# Shaping a nanobody against a CdiI immunity protein domain

The target is a CdiI immunity protein domain-containing protein from Burkholderiaceae, and the sequence shown may be just one domain of it. The site spans helices and adjoining loops, mixing acidic side chains with aromatic and small nonpolar ones.

Target sequence: MIDESEYPEFHVLFGAYLNQDSEYWGETVDEIVSCFKRDSSPEEIQATLAEIDKFKKETAENLDEIFSETYGFNFDPILWGYTTESFFEELRRLLRE

Starting nanobody (VHH): EVQLVESGGGVVQPGGSLRLSCAASGFTFELYLMSWVRQAPGKGPEWVSSIIPGRGVTLYADSVKGRFTISRDNSKNTLYLQMNSLRPEDTALYYCAKEAFFSGRGEYSSQGTLVTVSS

Structure prediction before any mutation:
């Protein structure tokens, strides 16, 4: 569906931070993303922001389905109180702070 | 198929050192979080350390922080654990694991390598 190799920053974010072990980092998306930011360079943060834009454009109206198929084993936004879309908006806000 | 094979365990006196190795195959090693997990006799598994791909970030359980060092050599598909200042409570079977972390989900080696710390 999408080429995951074009999303290296998502691989790190959902592979090591927002996954089934996220409680190591924190209890909320805000807290977990703060840890991801501390461990990332400014260039890596900007790349993550760009990946959000690219993912939303490539998936268009199929955002929920494709996100779930690609990263849903690691992270399900609904369990955290988000839609996929609202999660990406919150993630964008947190990365820009 | 994922294969993880540990080595380097043994018997050592308190205060001693050991270096564990884990040879990995069957997956693109450099892309994955890798961990060490240990299981002492009669106890459940305990997360020891992890190393995050692509960032160089290393994580440690409080019980081993300052004494153990996790590292990886992506050119050799090998994970390492340098264990210094060993204590009797470090006695355990040590497993390496792909993507296993605090939750214990992931792919573990089948046998582990035994570390015994006793005087």
């Amino acid at each position: 569906m999408i080429d995951e190799s074009e999303y290296p920053e998502f691989h790190v974010l959902f592979g090591a931070y927002l996954n089934q072990d996220s409680e190591y980092w924190g209890e909320t998306v805000d807290e977990i993303v703060s840890c991801f930011k501390r461990d990332s360079s400014p260039e890596e943060i900007q790349a993550t922001l760009a990946e959000i834009d690219k993912f939303k454009k490539e998936t268009a109206e199929n955002l929920d389905e494709i996100f779930s198929e690609t990263y849903g084993f690691n992270f399900d936004p609904i369990l955290w109180g988000y839609t996929t879309e609202s999660f990406f908006e919150e993630l964008r806000r947190l990365l820009r702070e | 198929e994922v294969q993880l094979v540990e080595s380097g365990g043994g018997v050592v006196q308190p205060g001693g050192s050991l270096r564990l190795s884990c040879a990995a195959s069957g997956f693109t090693f450099e892309l994955y979080l890798m961990s060490w997990v240990r299981q002492a006799p009669g106890k459940g598994p305990e997360w020891v350390s992890s190393i995050i791909p692509g960032r160089g970030v290393t994580l440690y359980a409080d019980s081993v922080k300052g004494r153990f060092t996790i590292s990886r050599d992506n050119s050799k598909n090998t994970l390492y654990l340098q264990m210094n200042s060993l204590r009797p409570e470090d006695t355990a079977l040590y497993y390496c694991a792909k993507e296993a972390f605090f939750s214990g989900r992931g792919e573990y080696s089948s046998q582990g390598t035994l570390v015994t710390v006793s005087s």

All structures here come from modelling, and every effect on binding is predicted from them rather than measured. Numbering is sequential along each chain and follows no antibody scheme, and residues belong to the binder unless marked as the target's. Each candidate is made from and compared with the reference, the best design so far.

## E30R+L31F+V57I

Q: What does E30R+L31F+V57I do to the starting design?

A: Computed binding goes up, and this candidate becomes the reference. Leu31 offers a backbone hydrogen bond to target His11, whereas Phe31 lies against target Glu4, Ser5 and His11. Tyr32 gains a hydrogen bond to target Glu4. Position 57 touches target Asp39 as before, and position 30 still has no steady contact. The ring's wider reach may explain the gain, but no mutation is isolated.

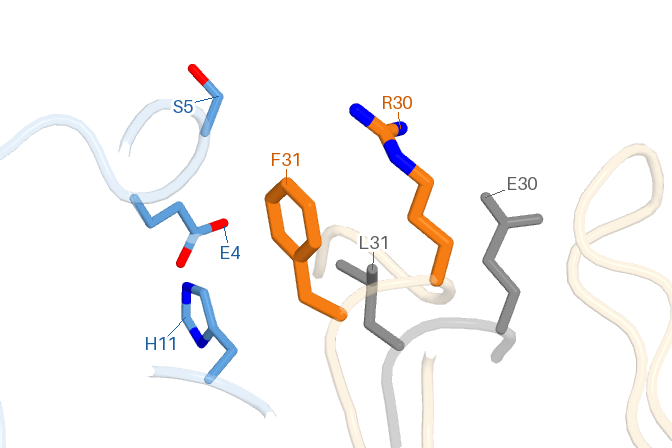
L31F and E30R are shown with old side chains gray, new ones orange, and target Glu4, Ser5 and His11 blue. Dashes in these pictures mark polar contacts in a single prediction; some don't hold up in repeat predictions, and the text doesn't count them.

## R105Y

Q: How does R105Y, trading a charge for a ring, fare?

A: It is predicted to be tolerated, and the reference stays. Tyr105 rests against target Gln20 and Phe73 just as arginine does, and Ser103 gains a hydrogen bond to target Asp21. The positive charge appears dispensable.

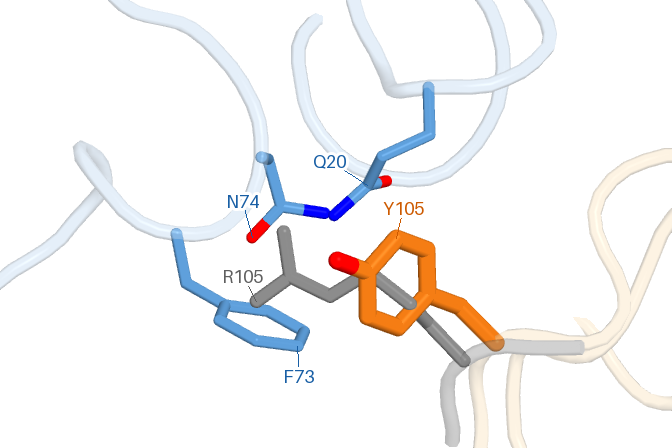
R105Y is shown with target Gln20, Phe73 and Asn74.

## F102Y

Q: What follows when F102Y adds a hydroxyl?

A: Computed binding holds about level, so Phe102 remains. Tyrosine keeps touching target Asp21 and reaches target Tyr24, but loses the backbone hydrogen bond to that aspartate. Ser103 gains a bond to the same aspartate, while Arg105 leaves target Phe73. These changes may cancel out.

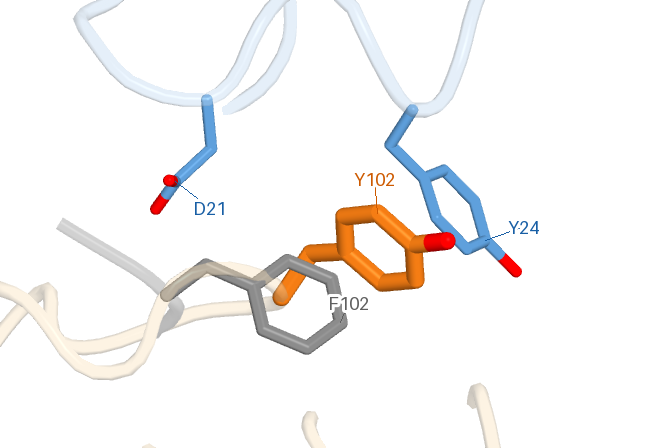
F102Y appears with target Asp21 and Tyr24.

## P53I+R55N

Q: What is the effect of P53I+R55N?

A: The predicted effect is strongly negative, and the reference stands. There, Pro53 only grazes target Val12, but Arg55 forms salt bridges with target Glu9 and Glu44 and a hydrogen bond with target Ser40. The candidate cannot be placed reliably on the target. Short, neutral asparagine cannot make salt bridges, though losing proline's rigidity may also matter.

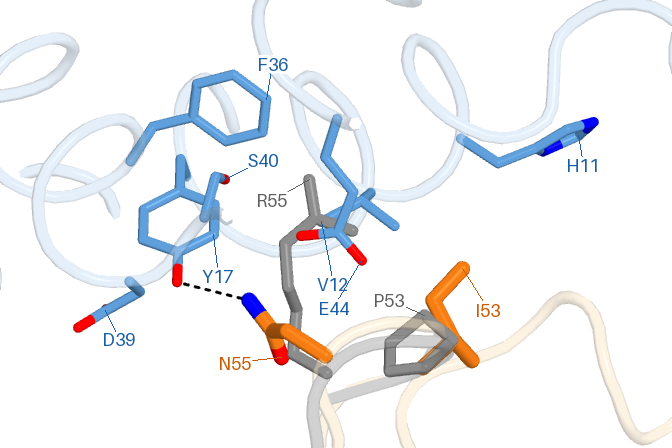
R55N and P53I are drawn with target residues including Val12, Ser40 and Glu44.

## F31T+I52M+P53I

Q: How does F31T+I52M+P53I compare with the reference?

A: Computed binding goes down sharply, and the candidate is dropped. No dependable bound arrangement emerges. Threonine removes the ring that meets target Glu4, Ser5 and His11, while flexible methionine replaces the branched Ile52 that fits against target Ala16, Tyr17 and Trp25. Either change, or the loss of Pro53, could be responsible.

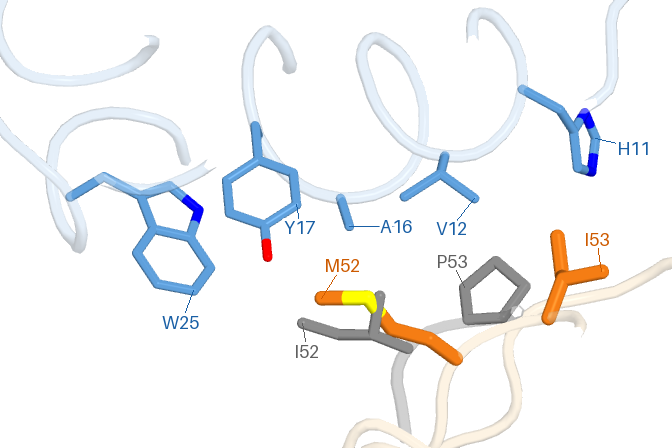
I52M and P53I appear with target His11, Val12, Ala16, Tyr17 and Trp25.

## R105E

Q: What happens when R105E reverses a charge?

A: The predicted effect is neutral, leaving the reference unchanged. Glu105 keeps contact with target Gln20 but not target Phe73, and Ser103 gains a hydrogen bond to target Asp21. Arginine, tyrosine and glutamate fare alike here, suggesting a permissive position.

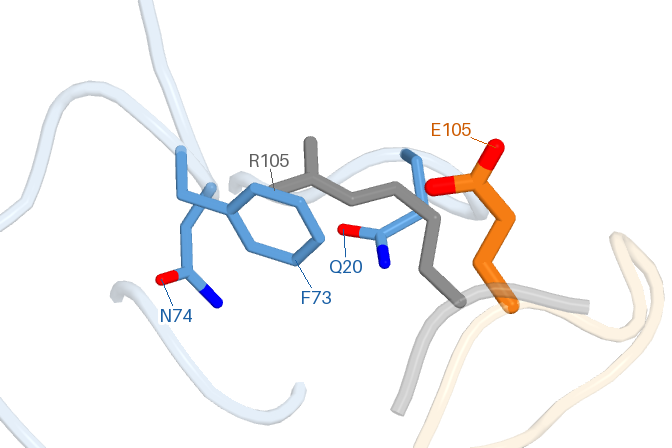
R105E is drawn with target Gln20, Phe73 and Asn74.

## T28H+Y32M+R55M

Q: What comes of T28H+Y32M+R55M?

A: It is predicted to be severely damaging and is not kept. In the reference, Thr28 and Tyr32 both hydrogen-bond to target Glu4, and Arg55 pairs with target Glu9 and Glu44. Methionine supplies neither tyrosine's hydroxyl nor arginine's charge. Two polar anchors may be lost together, but the candidate's placement is too uncertain to show new contacts.

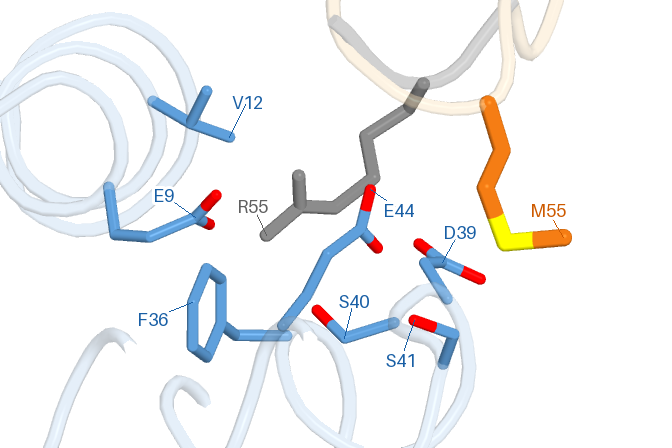
R55M is shown with target residues including Glu9, Val12, Ser40 and Glu44.

## P53V+I57V

Q: How do the two valines of P53V+I57V perform?

A: Computed binding goes down, so neither is adopted. Position 53 still brushes target Val12 and position 57 still meets target Asp39, but Tyr32 loses its hydrogen bond to target Glu4. The local contacts do not explain the decline, though a small loop shift might.

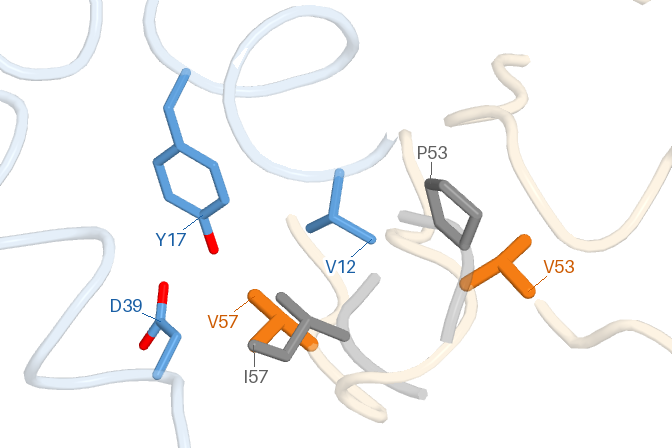
I57V and P53V appear with target Val12, Tyr17 and Asp39.

## L33A

Q: What does shortening a side chain with L33A do?

A: It is predicted to be advantageous and gives a new reference. Leu33 presses against target Ala16, which Ala33 hardly reaches. Yet Glu99 now touches target Gly15 and hydrogen-bonds to target Asn74, and Ala100 forms a backbone-to-backbone hydrogen bond with target Gly15. Less bulk probably lets their loop settle closer. That appears to outweigh the packing lost by Arg55, Leu59 and Arg105 on target Ser40, Tyr24 and Phe73, respectively.

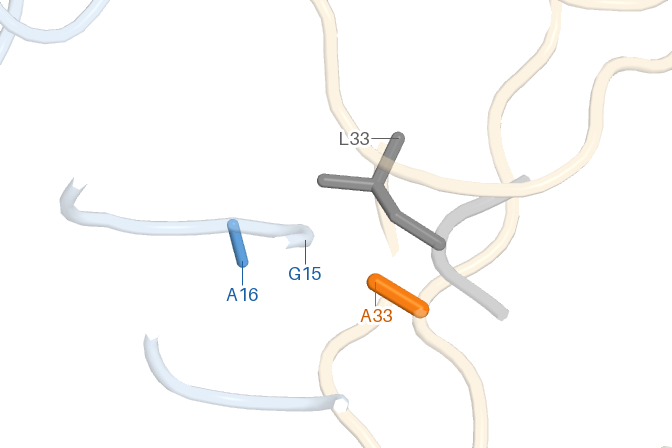
L33A is shown with target Gly15 and Ala16.

## S103Q

Q: How does the longer polar side chain of S103Q fare?

A: The predicted effect is strongly negative, so Ser103 stays. Serine hydrogen-bonds to target Asp21 twice, once through backbone. Glutamine keeps the backbone bond but trades the other for packing, and adds a bond to target Glu23. Phe31 and Leu59 also gain contacts. Serine's short hydroxyl seems to suit the aspartate in a way these additions cannot replace.

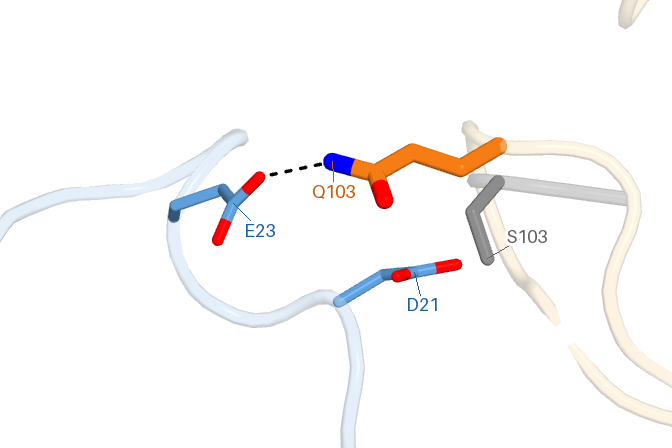
S103Q is drawn with target Asp21 and Glu23.

## F101H

Q: What results from exchanging rings with F101H?

A: Computed binding goes up, and His101 joins the reference. Phe101 lies against target Asn19 and Gln20, whereas histidine only skims target Asp21. Phe31 gains contact with target Glu4. A smaller, more polar ring may suit this polar loop, although the contacts alone do not explain the gain.

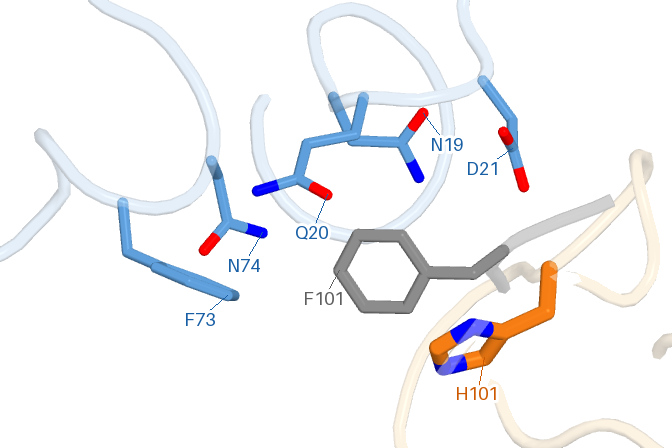
F101H appears with target Asn19, Gln20, Asp21, Phe73 and Asn74.

## G106A+E107Q

Q: What is the effect of G106A+E107Q?

A: The predicted effect is positive, and both mutations enter the reference. Neither position has a lasting target contact before or after, so any explanation is indirect. Alanine may stiffen the loop, or removing a negative charge may ease repulsion from the acidic target.

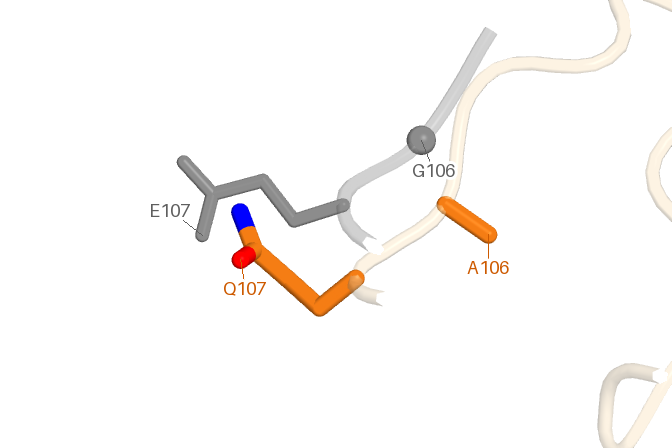
G106A and E107Q are shown, with no target residue near enough to draw.

## F31Y+P53A+F102L

Q: Where does F31Y+P53A+F102L lead?

A: Computed binding goes down steeply, and the reference holds. Tyr31 keeps phenylalanine's partners, but Ala53 scarcely reaches target Val12, against which Pro53 now sits. Leu102 retains target Tyr24 while losing target Trp25 and Asp21, including the backbone hydrogen bond. Tyr32 and Trp47 lose packing too. Position 102 is a plausible cause, but leucine is not tested alone.

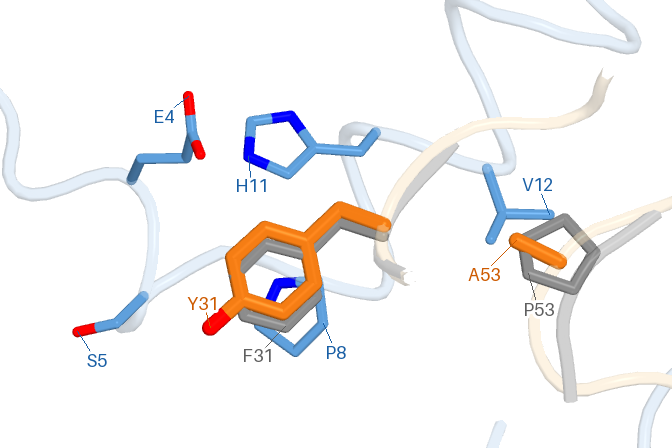
F31Y and P53A are drawn with target Glu4, Ser5, Pro8, His11 and Val12.

## F31L+I57V+H101L

Q: How does F31L+I57V+H101L turn out?

A: It is predicted to be highly damaging and is set aside. Leu31 still meets target Glu4, Ser5 and Pro8 but misses target His11. Positions 57 and 101 keep their contacts, and Arg55 gains one with target Phe36. Losing the ring at 31 may matter, though such modest changes do not fully explain so large a drop.

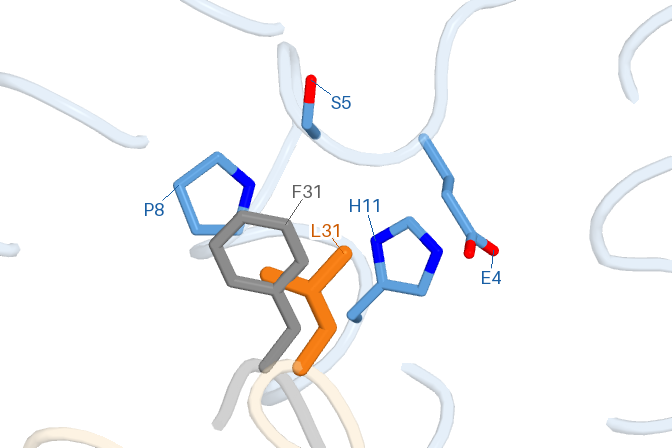
F31L appears with target Glu4, Ser5, Pro8 and His11.

## A33S+I52L+R55G

Q: What happens with A33S+I52L+R55G?

A: The predicted effect is strongly negative, and the reference is retained. The candidate has no trustworthy bound structure. Glycine removes the side chain that bridges target Glu9 and Glu44, leucine alters the branching beside target Ala16, Tyr17 and Trp25, and serine adds polarity near that alanine. Their shares cannot be separated.

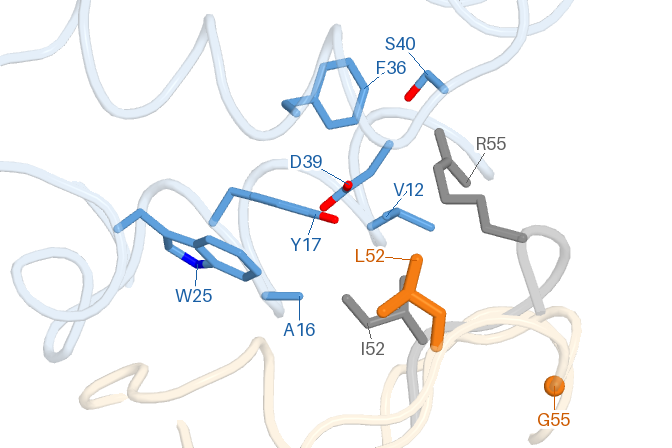
R55G and I52L are overlaid on the earlier design's pose, with target residues including Val12, Ala16, Tyr17 and Trp25.

## I57V+G104L+R105Y

Q: What does I57V+G104L+R105Y do?

A: Computed binding goes far down, so none is kept. Val57 still meets target Asp39. Position 104 shifts its faint contact from target Asp21 to target Gln20, position 105 loses its light touch on that glutamine, and Tyr32 loses packing against target Glu4. Since R105Y alone is tolerated in an earlier reference, the loop may need glycine's flexibility, although I57V could contribute.

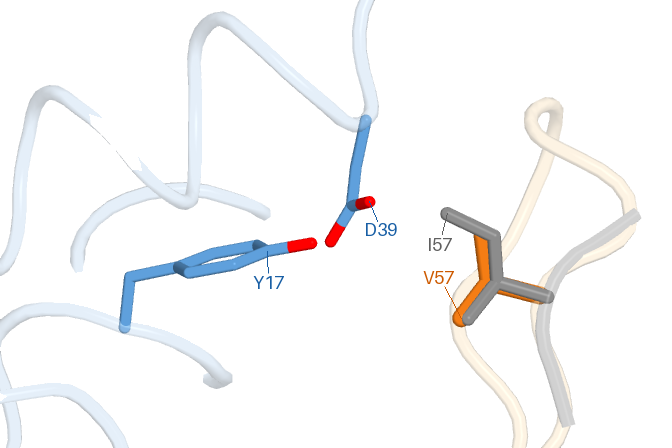
I57V is shown with target Tyr17 and Asp39.

## T28K+A100M

Q: How does T28K+A100M compare with the reference?

A: The pair is predicted to be very damaging and is discarded. Lys28 loses threonine's hydrogen bonds to target Glu4 and merely grazes target Ser5. Met100 still touches target Ala16 but loses alanine's backbone bonds to target Gly15 and Asn19. Tyr32 and Pro53 also lose packing. Either longer side chain may prevent a close approach.

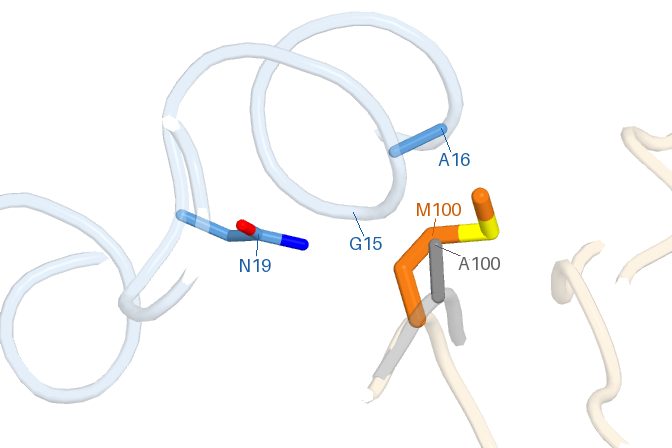
A100M is drawn with target Gly15, Ala16 and Asn19.

## E30R+L31F+L33A+V57I+F101H+G106A+E107Q

The overall best design is the reference established by G106A+E107Q. Its computed binding is far above that of the start, and its interface is modelled with confidence.

Final sequence: EVQLVESGGGVVQPGGSLRLSCAASGFTFRFYAMSWVRQAPGKGPEWVSSIIPGRGITLYADSVKGRFTISRDNSKNTLYLQMNSLRPEDTALYYCAKEAHFSGRAQYSSQGTLVTVSS

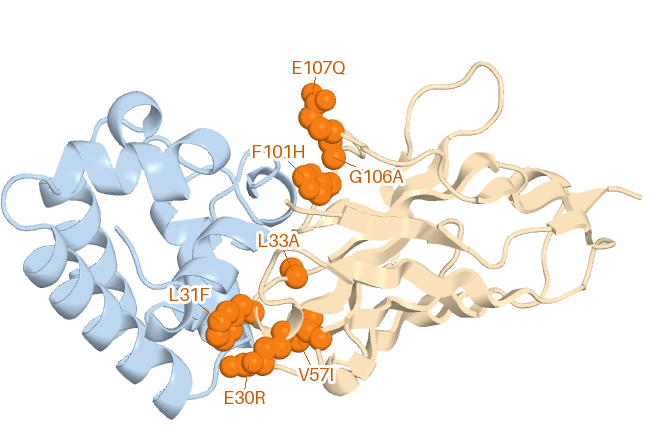
The whole final complex shows the target in pale blue and the binder in pale orange, with side chains that differ from the start as orange spheres.

## What this target wants from a binder

The predictions favor Arg55 as a positive partner for target Glu9 and Glu44, with Thr28 and Tyr32 hydrogen-bonding to target Glu4. Favored designs place aromatic Phe31 by target Pro8 and His11, and aromatic Phe102 by target Asp21, Tyr24 and Trp25. Branched Ile52 covers target Ala16, Tyr17 and Trp25, supported by nonpolar Trp47, Pro53, Ile57 and Leu59. Most of this rests on contacts and combined mutations.

Single mutations give clearer predicted preferences: small alanine at 33, serine's short hydroxyl at 103, and histidine over phenylalanine at 101. Position 105 accepts varied chemistry, and Ala106 with Gln107 is favored as a pair.

The predictions argue against lengthening Ser103 and, less directly, against replacing Arg55 or Pro53, shortening Ile57, or adding bulk at Ala100 or Gly104. They favor leaving room for Glu99 and the Ala100 backbone to reach target Gly15, even at the cost of some packing elsewhere.